What a Minibinder Needs Against a GNAT Family N-Acetyltransferase

The surface in question is a patch where strands, helix ends and loops of the target meet, with positive, negative and greasy side chains close together. The target is a GNAT family N-acetyltransferase from Actinomycetota, and the chain shown may be one domain of it. The binder is a minibinder of 71 residues. Every structure and every binding effect described here is computed; nothing has been measured.

Target sequence: MRVAEIPAEATHELRRRVLRRGRREAEVRFAGDDAAGTLHLAVLDDDGRPLAVATASPQACERRAGRTAWKVRGMAVKPERQGEGLGGRLLEEIEARATGAGIEVLWADGRDSALGFYRRRGWVVEGESYLTPATGLAHHTIIRDVLLPP

Starting binder sequence: QIDLRRLTDRQLRRLYLNMRGSLGDPAGQRVARKFDRGLAAGLSPKQILARLPPADQEVVRRYAASSDDSP

This is the structural model for those sequences.
């Protein structure tokens, strides 16, 4: 298994299966997928097939005004491989890439069901719960300060 | 597809903030500026949405459709 950068299209199958309940009509192209500076990553098996995917795009975090930021979205791990730390490997790689690029903040709309996963990895939950239009699921803003302020 | 008329003012405000923050998306930025003007004029997010032309509503819909991820 290895982590590699992939084209945006290679994220679509897992996004559909994991984030959109396998629905064929569901939108799996996300805002920012084609923006300059966007990073699509996967954990690949030995045959080069994605076991997990995630995307980081340049997008300001309102709770960290004035700081350089990537928004993390599209985190999806094959259901039969969940609980094996694959999502954590993707977050570690995103943080390493962010450090190398001088990005100060990572943030996401985190599903309430997944907040523990992010908290264990040093992300903080801020603000009040909200329902997202795409799924109607409860979310919170989750933030990782990658570089400490001066 | 997502029915924008069902979104609350709170949900629309979050989409507006996401559009405003998307530095690599000129279309999102232009729609966010229309929200800026509407809010300054005292309109609610729902009122602003209703006044957007169809192309701008499609930008909002694209952001609404992208509004989620989690392992």
């Amino acid at each position: 298994m290895r982590v590699a950068e992939i084209p945006a299209e290679a994220t679509h199958e897992l996004r559909r299966r994991v984030l959109r309940r396998g629905r064929r009509e569901a939108e799996v192209r996300f805002a920012g997928d084609d923006a300059a500076g966007t990073l699509h990553l996967a954990v690949l098996d030995d045959d080069g097939r994605p076991l997990a995917v995630a995307t980081a795009s340049p997008q300001a975090c309102e709770r960290r005004a004035g700081r350089t930021a990537w928004k993390v979205r599209g985190m999806a791990v094959k259901p039969e491989r969940q609980g094996e730390g694959l999502g954590g490997r993707l977050l570690e790689e995103i943080e390493a890439r962010a450090t190398g690029a001088g990005i100060e903040v990572l943030w996401a709309d985190g599903r309430d069901s997944a907040l523990g996963f992010y908290r264990r990895r040093g992300w903080v939950v801020e603000g009040e719960s909200y329902l997202t239009p795409a799924t109607g699921l409860a979310h919170h803003t989750i933030i990782r300060d990658v570089l400490l302020p001066p | 597809q997502i029915d924008l008329r069902r979104l609350t003012d709170r949900q629309l405000r979050r989409l507006y903030l996401n559009m405003r923050g998307s530095l690599g998306d000129p279309a999102g930025q232009r729609v966010a500026r229309k929200f800026d003007r509407g809010l300054a004029a005292g309109l609610s997010p729902k009122q602003i949405l209703a006044r957007l032309p169809p192309a701008d509503q499609e930008v909002v819909r694209r952001y609404a459709a992208s509004s989620d991820d989690s392992p």

The starting binder lays its first helix and its C-terminal tail across this patch. Leu7 and Leu15 of the binder rest on target Pro133, binder Arg14 pairs with target Asp109, and binder Asp68 pairs with target Arg111. Each design below is compared with the reference, meaning the best design so far.

1. Q: Arginine 20 to methionine is a substitution in the binder's first helix. What happens when this charged side chain becomes a neutral one?
A: Predicted binding is essentially unchanged, and the starting binder remains the reference. Arg20 forms a salt bridge with target Glu62, while Met20 makes no steady contact. The likely inference is that this salt bridge adds little on its own.

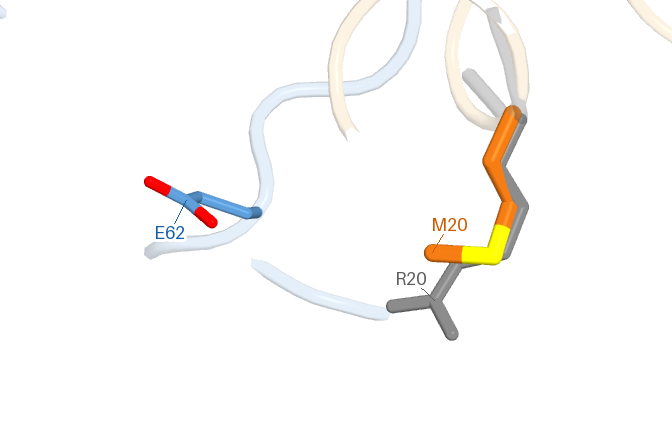
Arginine 20 to methionine, with the old side chain in gray, the new one in orange and target Glu62 in blue. The close-ups each come from a single predicted structure, whose polar contacts are dashed; the text follows the consensus of the predictions, so the two can differ.

2. Q: Two substitutions come together: leucine 17 to arginine in the first helix, and aspartate 69 to asparagine in the C-terminal tail. What do they do as a pair?
A: Predicted binding is greatly improved, and this design becomes the reference. Leu17 only packs against target Glu62; Arg17 packs there and adds a salt bridge. Asp69 packs on target Arg73. Asn69 keeps that contact, and its side chain hydrogen-bonds to the backbone of Val72, Gly74, Met75 and Asp109, while its own backbone bonds to Arg111. Binder Arg20 loses its salt bridge with Glu62. Better-matched polar contacts may explain the gain, but this design cannot divide the credit.

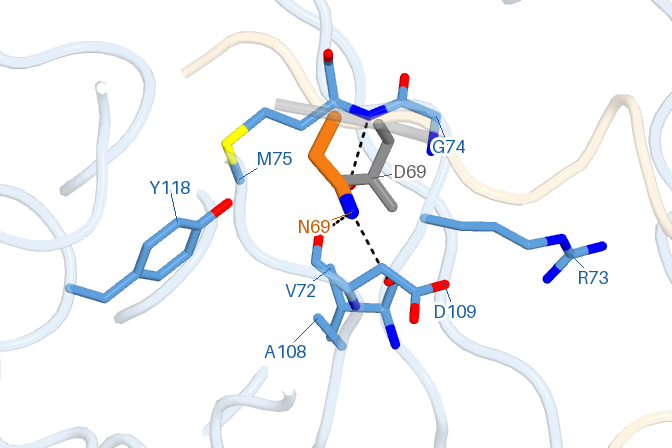
Aspartate 69 to asparagine, beside target Val72, Arg73, Gly74, Met75, Ala108, Asp109 and Tyr118.

3. Q: Asparagine 69 to lysine keeps a polar side chain in the tail but makes it longer and positive. Does the site accept it?
A: Predicted affinity decreases sharply, so the reference keeps Asn69. The lysine cannot be placed with confidence, so its contacts remain unknown. Asn69, by contrast, is held by hydrogen bonds to the backbone of four target residues. A likely reason is that lysine is too long for the space that the compact asparagine fills.

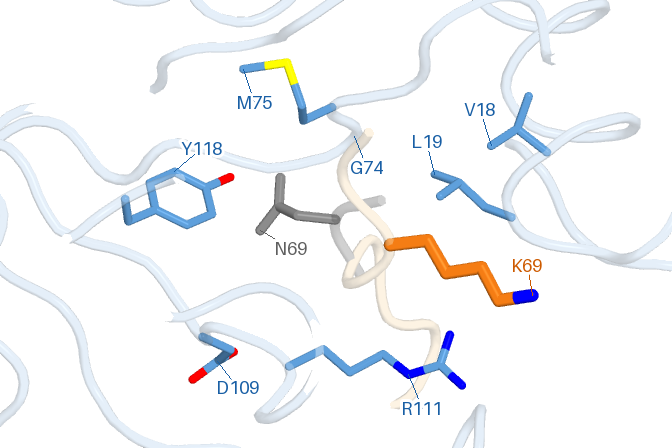
Asparagine 69 to lysine, near target Val18, Leu19, Gly74, Met75, Asp109, Arg111 and Tyr118.

4. Q: Glycine 21 to asparagine puts a polar side chain at the end of the first helix, where there was none. Does it matter?
A: Predicted binding is unchanged, and the reference stands. Gly21 pairs backbone to backbone with target Ala60. Asn21 keeps that pairing, packs on Ala60 and hydrogen-bonds to Glu62. Nearby, binder Arg20 regains its salt bridge with Glu62, and the side chains of Asn18 and Ser22 now bond to target Gln59. These extra polar contacts probably contribute little here.

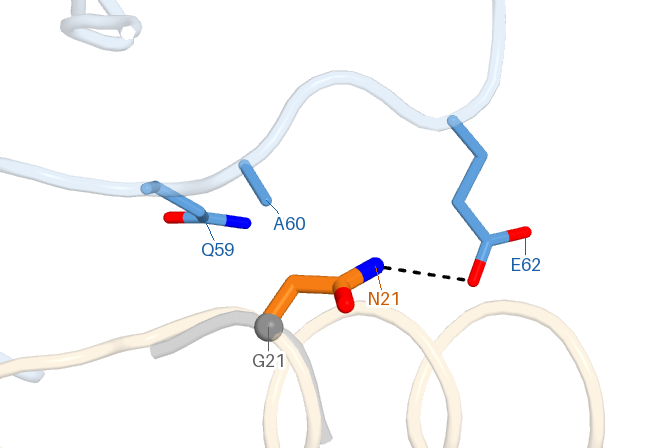
Glycine 21 to asparagine, beside target Gln59, Ala60 and Glu62.

5. Q: Aspartate 68 to glutamine removes a negative charge from the tail but leaves a polar group. Is polarity enough?
A: Predicted binding is reduced, and Asp68 stays in the reference. Asp68 forms salt bridges with target Arg20 and Arg111. Gln68 has only a hydrogen bond to Arg20 and another to the backbone of Leu19, although it still packs on Leu19 and Thr135 and keeps its backbone pairing with Gly74. The probable cause is the lost negative charge facing two arginines.

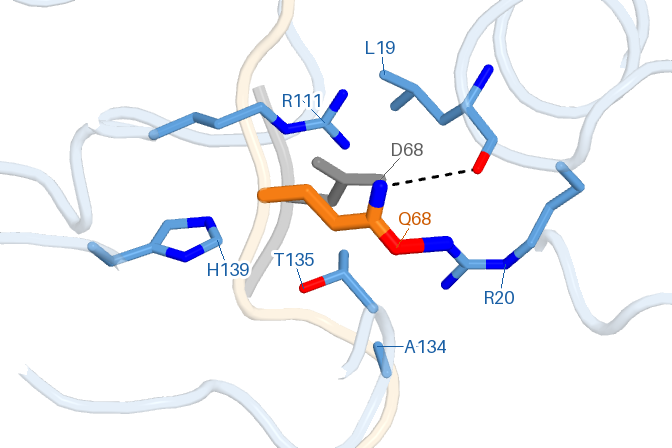
Aspartate 68 to glutamine, with target Leu19, Arg20, Arg111, Ala134, Thr135 and His139.

6. Q: In the first helix, arginine 14 to alanine and asparagine 18 to isoleucine are made together. What follows when both side chains become nonpolar?
A: This pair gives reduced predicted binding, so neither substitution is carried forward. Arg14 forms a salt bridge with target Asp109, hydrogen-bonds to Tyr130 and Thr141, and packs on Tyr130; Ala14 reaches none of them. Ile18 keeps the backbone hydrogen bond to Gln59 and packs on Trp107. The short, uncharged alanine may be the cause, but the two changes are not separated.

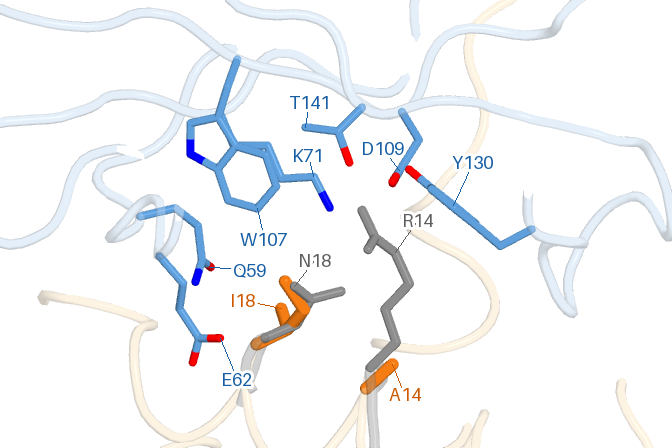
Arginine 14 to alanine and asparagine 18 to isoleucine, near target Gln59, Glu62, Lys71, Trp107, Asp109, Tyr130 and Thr141.

7. Q: Proline 71 to leucine changes the last residue of the binder, trading one nonpolar side chain for another. Can the leucine take its place?
A: Predicted affinity decreases, and the reference retains Pro71. The proline packs on target Met75, Ala114, Phe117 and Tyr118, whereas the leucine touches only Phe117. Since both are nonpolar, the compact shape of proline probably matters here.

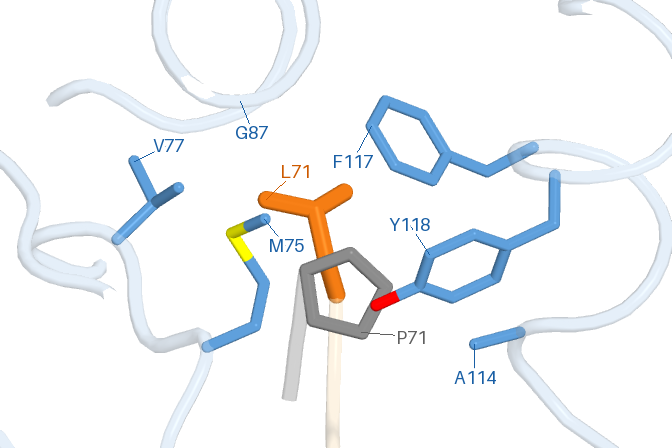
Proline 71 to leucine, beside target Met75, Val77, Gly87, Ala114, Phe117 and Tyr118.

8. Q: Proline 71 to asparagine tests the same end position with a polar side chain. How does it compare?
A: Again predicted binding is reduced, and the reference does not move. Asn71 still packs on target Ala114 and Phe117 but loses Met75 and Tyr118. Farther away, binder Arg14 loses its hydrogen bonds to Tyr130 and Thr141. A polar amide is probably less at home than proline on this largely nonpolar patch.

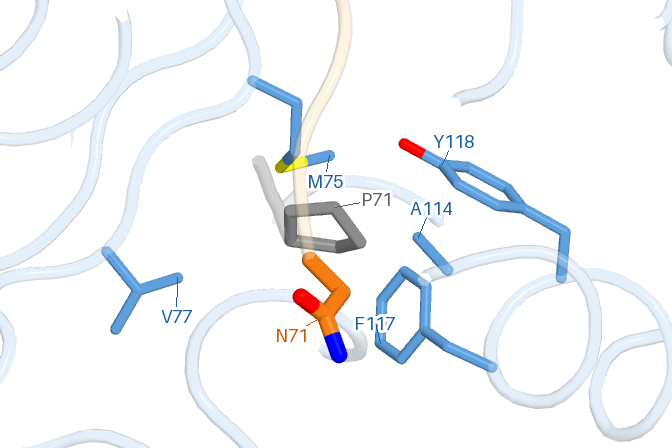
Proline 71 to asparagine, with target Met75, Val77, Ala114, Phe117 and Tyr118.

9. Q: Arginine 17 to tyrosine replaces a positive side chain in the first helix with an aromatic one. What becomes of binding?
A: It is predicted to be unchanged, so Arg17 remains in the reference. Tyr17 still packs on target Glu62 but gives up the salt bridge. Binder Arg20 forms one with Glu62 instead, which may compensate. Binder Arg14 loses its contacts with Asp109 and its hydrogen bond to Tyr130, with no visible penalty overall.

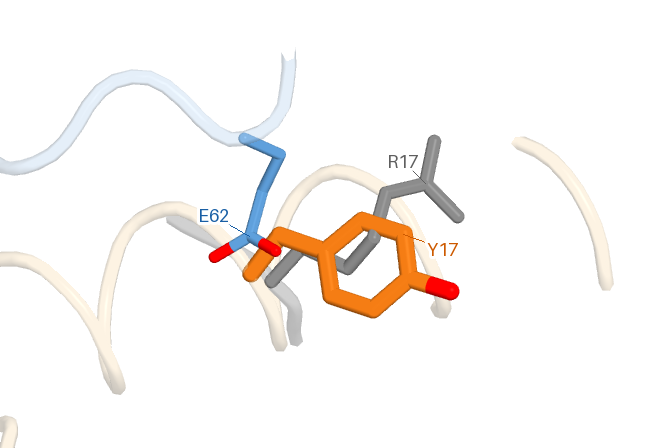
Arginine 17 to tyrosine, facing target Glu62.

10. Q: Asparagine 18 to glutamine lengthens a helix side chain, while asparagine 69 to aspartate makes the tail more negative. What is their joint effect?
A: Together they lower predicted affinity, and the reference is kept. Gln18 preserves the backbone hydrogen bond to target Gln59, adds a side-chain bond to Lys71 and packs on Trp107. Asp69 keeps side-chain bonds to the backbone of Gly74 and Met75 and gains one to Tyr118, but loses those to Val72 and Asp109. A negative charge near target Asp109 may be unwelcome, though the pair leaves the blame unassigned.

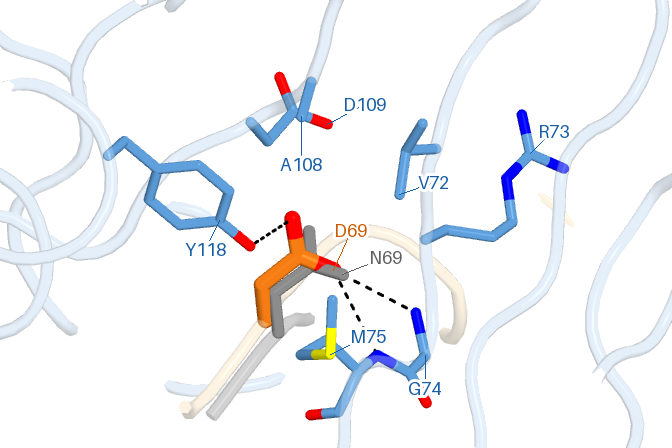
Asparagine 69 to aspartate, near target Val72, Arg73, Gly74, Met75, Ala108, Asp109 and Tyr118.

11. Q: Asparagine 18 to glutamate brings a negative charge to the middle of the interface, from the first helix. Does the target welcome it?
A: Predicted binding is greatly improved, and this design becomes the new reference. Asn18 contacts the target only through its backbone, which bonds to Gln59. Glu18 keeps that bond, packs on Lys71 and forms salt bridges with Lys71 and Arg73. It also sits near the like charge of target Asp109, and binder Arg14 loses its salt bridge with Asp109 and its bonds to Tyr130 and Thr141. The attraction to two positive residues probably outweighs these costs.

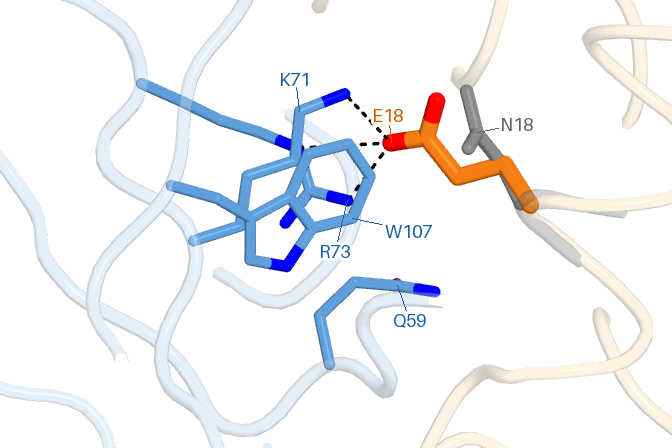
Asparagine 18 to glutamate, with target Gln59, Lys71, Arg73 and Trp107.

12. Q: Leucine 7 to valine, in the N-terminal loop, and arginine 62 to lysine, in the last helix, are both modest substitutions. Do they register?
A: Predicted binding is unchanged, and the reference stays as it is. Val7 packs on target Pro133 just as Leu7 does. Lys62 loses a side-chain hydrogen bond to the backbone of target Arg29 but still packs on Arg29, Phe30 and Ala31. Each new residue keeps the chemical character of the old one, which probably explains the tolerance.

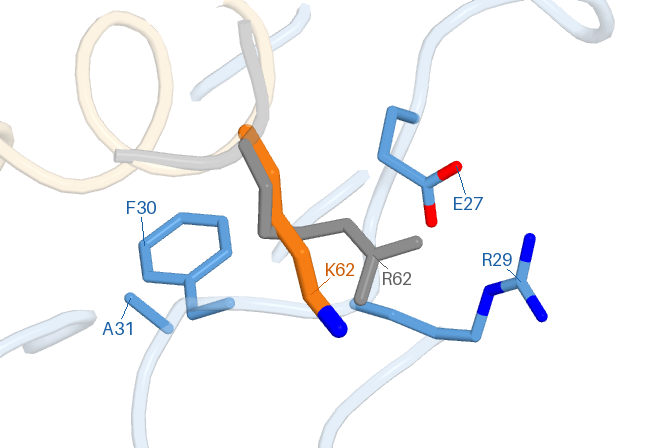
Arginine 62 to lysine, beside target Glu27, Arg29, Phe30 and Ala31.

13. Q: Isoleucine 2 to leucine rearranges a nonpolar side chain near the N-terminus. Is the exact shape important?
A: It appears not to be, since predicted binding is unchanged; the reference keeps Ile2. Ile2 packs on target Pro133 and Ala134, and Leu2 retains only Pro133. The two side chains are equal in size and both nonpolar, a likely reason for the small effect.

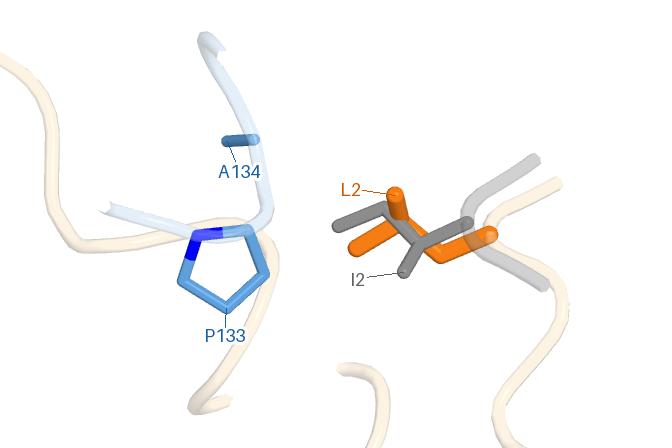
Isoleucine 2 to leucine, near target Pro133 and Ala134.

14. Q: Asparagine 69 to aspartate returns, now alone and with Glu18 in place. What does it do by itself?
A: Predicted affinity decreases, and Asn69 remains in the reference. Asp69 again loses its side-chain bonds to the backbone of target Val72 and Asp109 and its packing on Arg73, while gaining a bond to Tyr118. The added negative charge near Asp109 is a plausible cause. Here the drop belongs to this substitution alone.

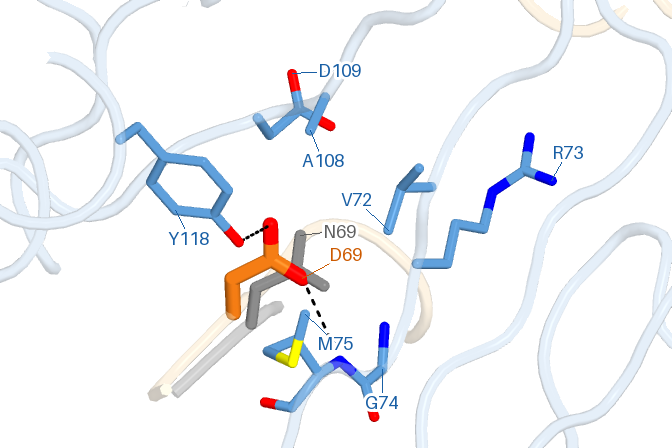
Asparagine 69 to aspartate in the Glu18 background, with target Val72, Arg73, Gly74, Met75, Ala108, Asp109 and Tyr118.

15. Q: Leucine 7 to isoleucine and serine 22 to valine alter two loop positions at once. How does the interface respond?
A: With a loss: predicted binding is reduced, and the reference is unaltered. Ile7 still packs on target Pro133. Ser22 only grazes Gln59, while Val22 packs on it. Around it, Glu18 loses its packing on Lys71, and the backbones of Glu18 and Gly21 lose their bonds to Gln59. The bulkier, nonpolar valine may disturb these neighbors, but the pair does not prove it.

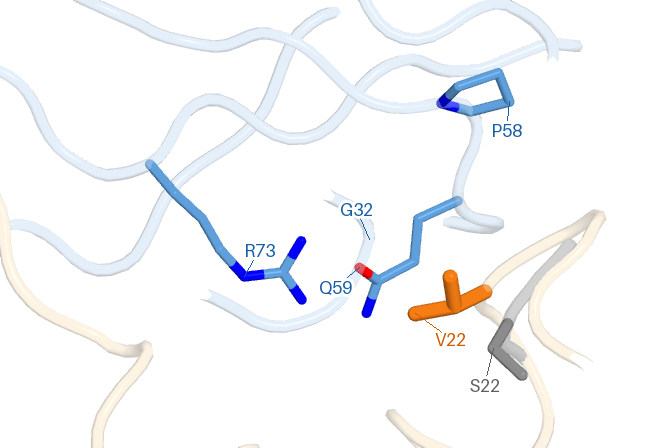
Serine 22 to valine, near target Gly32, Pro58, Gln59 and Arg73.

16. Q: Glutamine 11 to arginine, in the first helix, is joined by aspartate 68 to tryptophan in the tail. Can a large aromatic ring work there?
A: Not in this pairing: predicted binding is greatly reduced, and the reference holds. Gln11 hydrogen-bonds to the backbone of target Leu131, while Arg11 merely packs on that residue. Trp68 packs on Val72, Met75, Leu91, Ala108 and Tyr118, but the salt bridges of Asp68 with target Arg20 and Arg111 are gone. Losing that negative charge probably hurts, although the share due to each substitution is unknown.

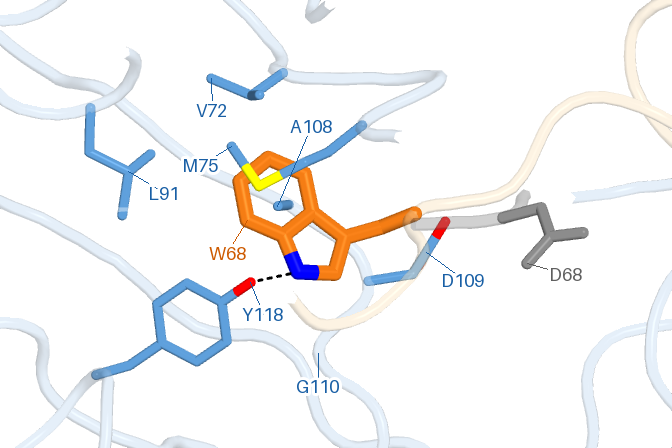
Aspartate 68 to tryptophan, with target Val72, Met75, Leu91, Ala108, Asp109, Gly110 and Tyr118.

17. Q: Glycine 21 to leucine and arginine 62 to tryptophan add nonpolar bulk to two helix positions. Is more surface better?
A: Predicted binding is reduced, so the reference is retained. Leu21 keeps its backbone bonds to target Gln59 and Ala60 and packs on Glu62. Trp62 keeps the side-chain bond to the backbone of Arg29 and the packing on Arg29, Phe30 and Ala31. The contacts barely suffer, so they do not explain the loss.

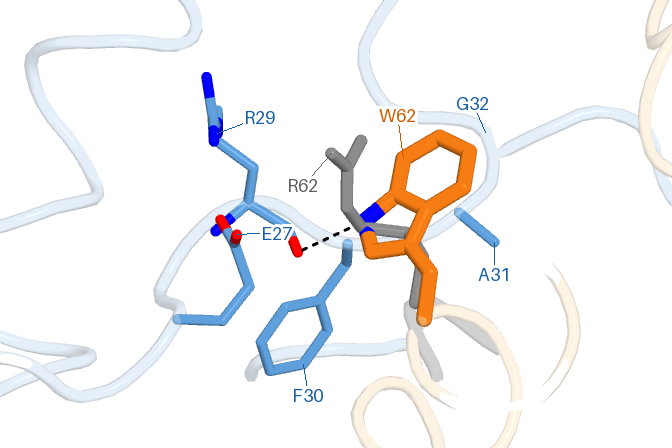
Arginine 62 to tryptophan, beside target Glu27, Arg29, Phe30, Ala31 and Gly32.

18. Q: Alanine 65 to tryptophan and serine 66 to valine change neighboring residues at the end of the last helix. Is there room for them?
A: Predicted affinity decreases sharply, and the reference is unchanged. Ala65 bonds through its backbone to target Arg20; Trp65 loses that bond and packs on the arginine instead. Ser66 packs on Phe30 and hydrogen-bonds to the backbone of Ala31, but Val66 has only glancing contacts. The much larger tryptophan may not fit, and valine's side chain cannot hydrogen-bond; the two effects remain entangled.

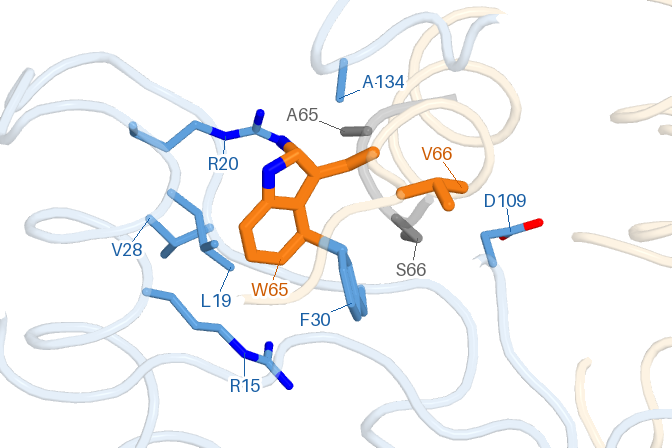
Alanine 65 to tryptophan and serine 66 to valine, near target Arg15, Leu19, Arg20, Val28, Phe30, Asp109 and Ala134.

The best design overall is therefore the one that carries Arg17, Glu18 and Asn69, and its predicted binding is far better than that of the starting binder.

Final binder sequence: QIDLRRLTDRQLRRLYREMRGSLGDPAGQRVARKFDRGLAAGLSPKQILARLPPADQEVVRRYAASSDNSP

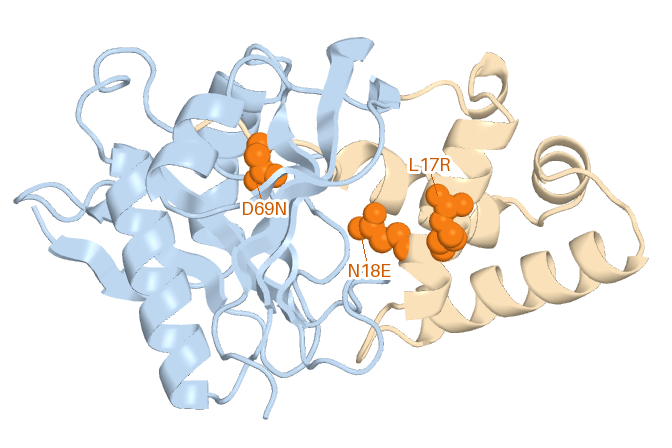
The whole final complex, with the target in pale blue, the binder in pale orange and the side chains that differ from the start as orange spheres.

What, then, does this target want from a binder? The predictions favor a negative side chain at position 18, where glutamate faces target Lys71 and Arg73. This is the clearest single gain. They also favor aspartate at 68, opposite target Arg20 and Arg111: glutamine alone is worse, and tryptophan fares badly in a pair.

At position 69 they favor a compact, neutral, polar side chain. Asparagine bonds to the target's backbone there, aspartate is worse and lysine much worse. At 71 they favor proline against Met75, Ala114, Phe117 and Tyr118, since neither leucine nor asparagine replaces it well.

Other positions are more forgiving. Position 17 accepts arginine or tyrosine beside Glu62, and the gain that came with Arg17 is shared with Asn69. Methionine at 20, asparagine at 21 and leucine at 2 change little, as do valine at 7 and lysine at 62 when made together.

Some cautions rest on paired substitutions and stay tentative. It seems wise to avoid tryptophan at 65 with valine at 66, to be wary of valine at 22, and to keep arginine at 14, even though its polar contacts with the target vanish in the best design. More contact is not always better: what the predictions reward most here is charge and size matched to the target residue opposite.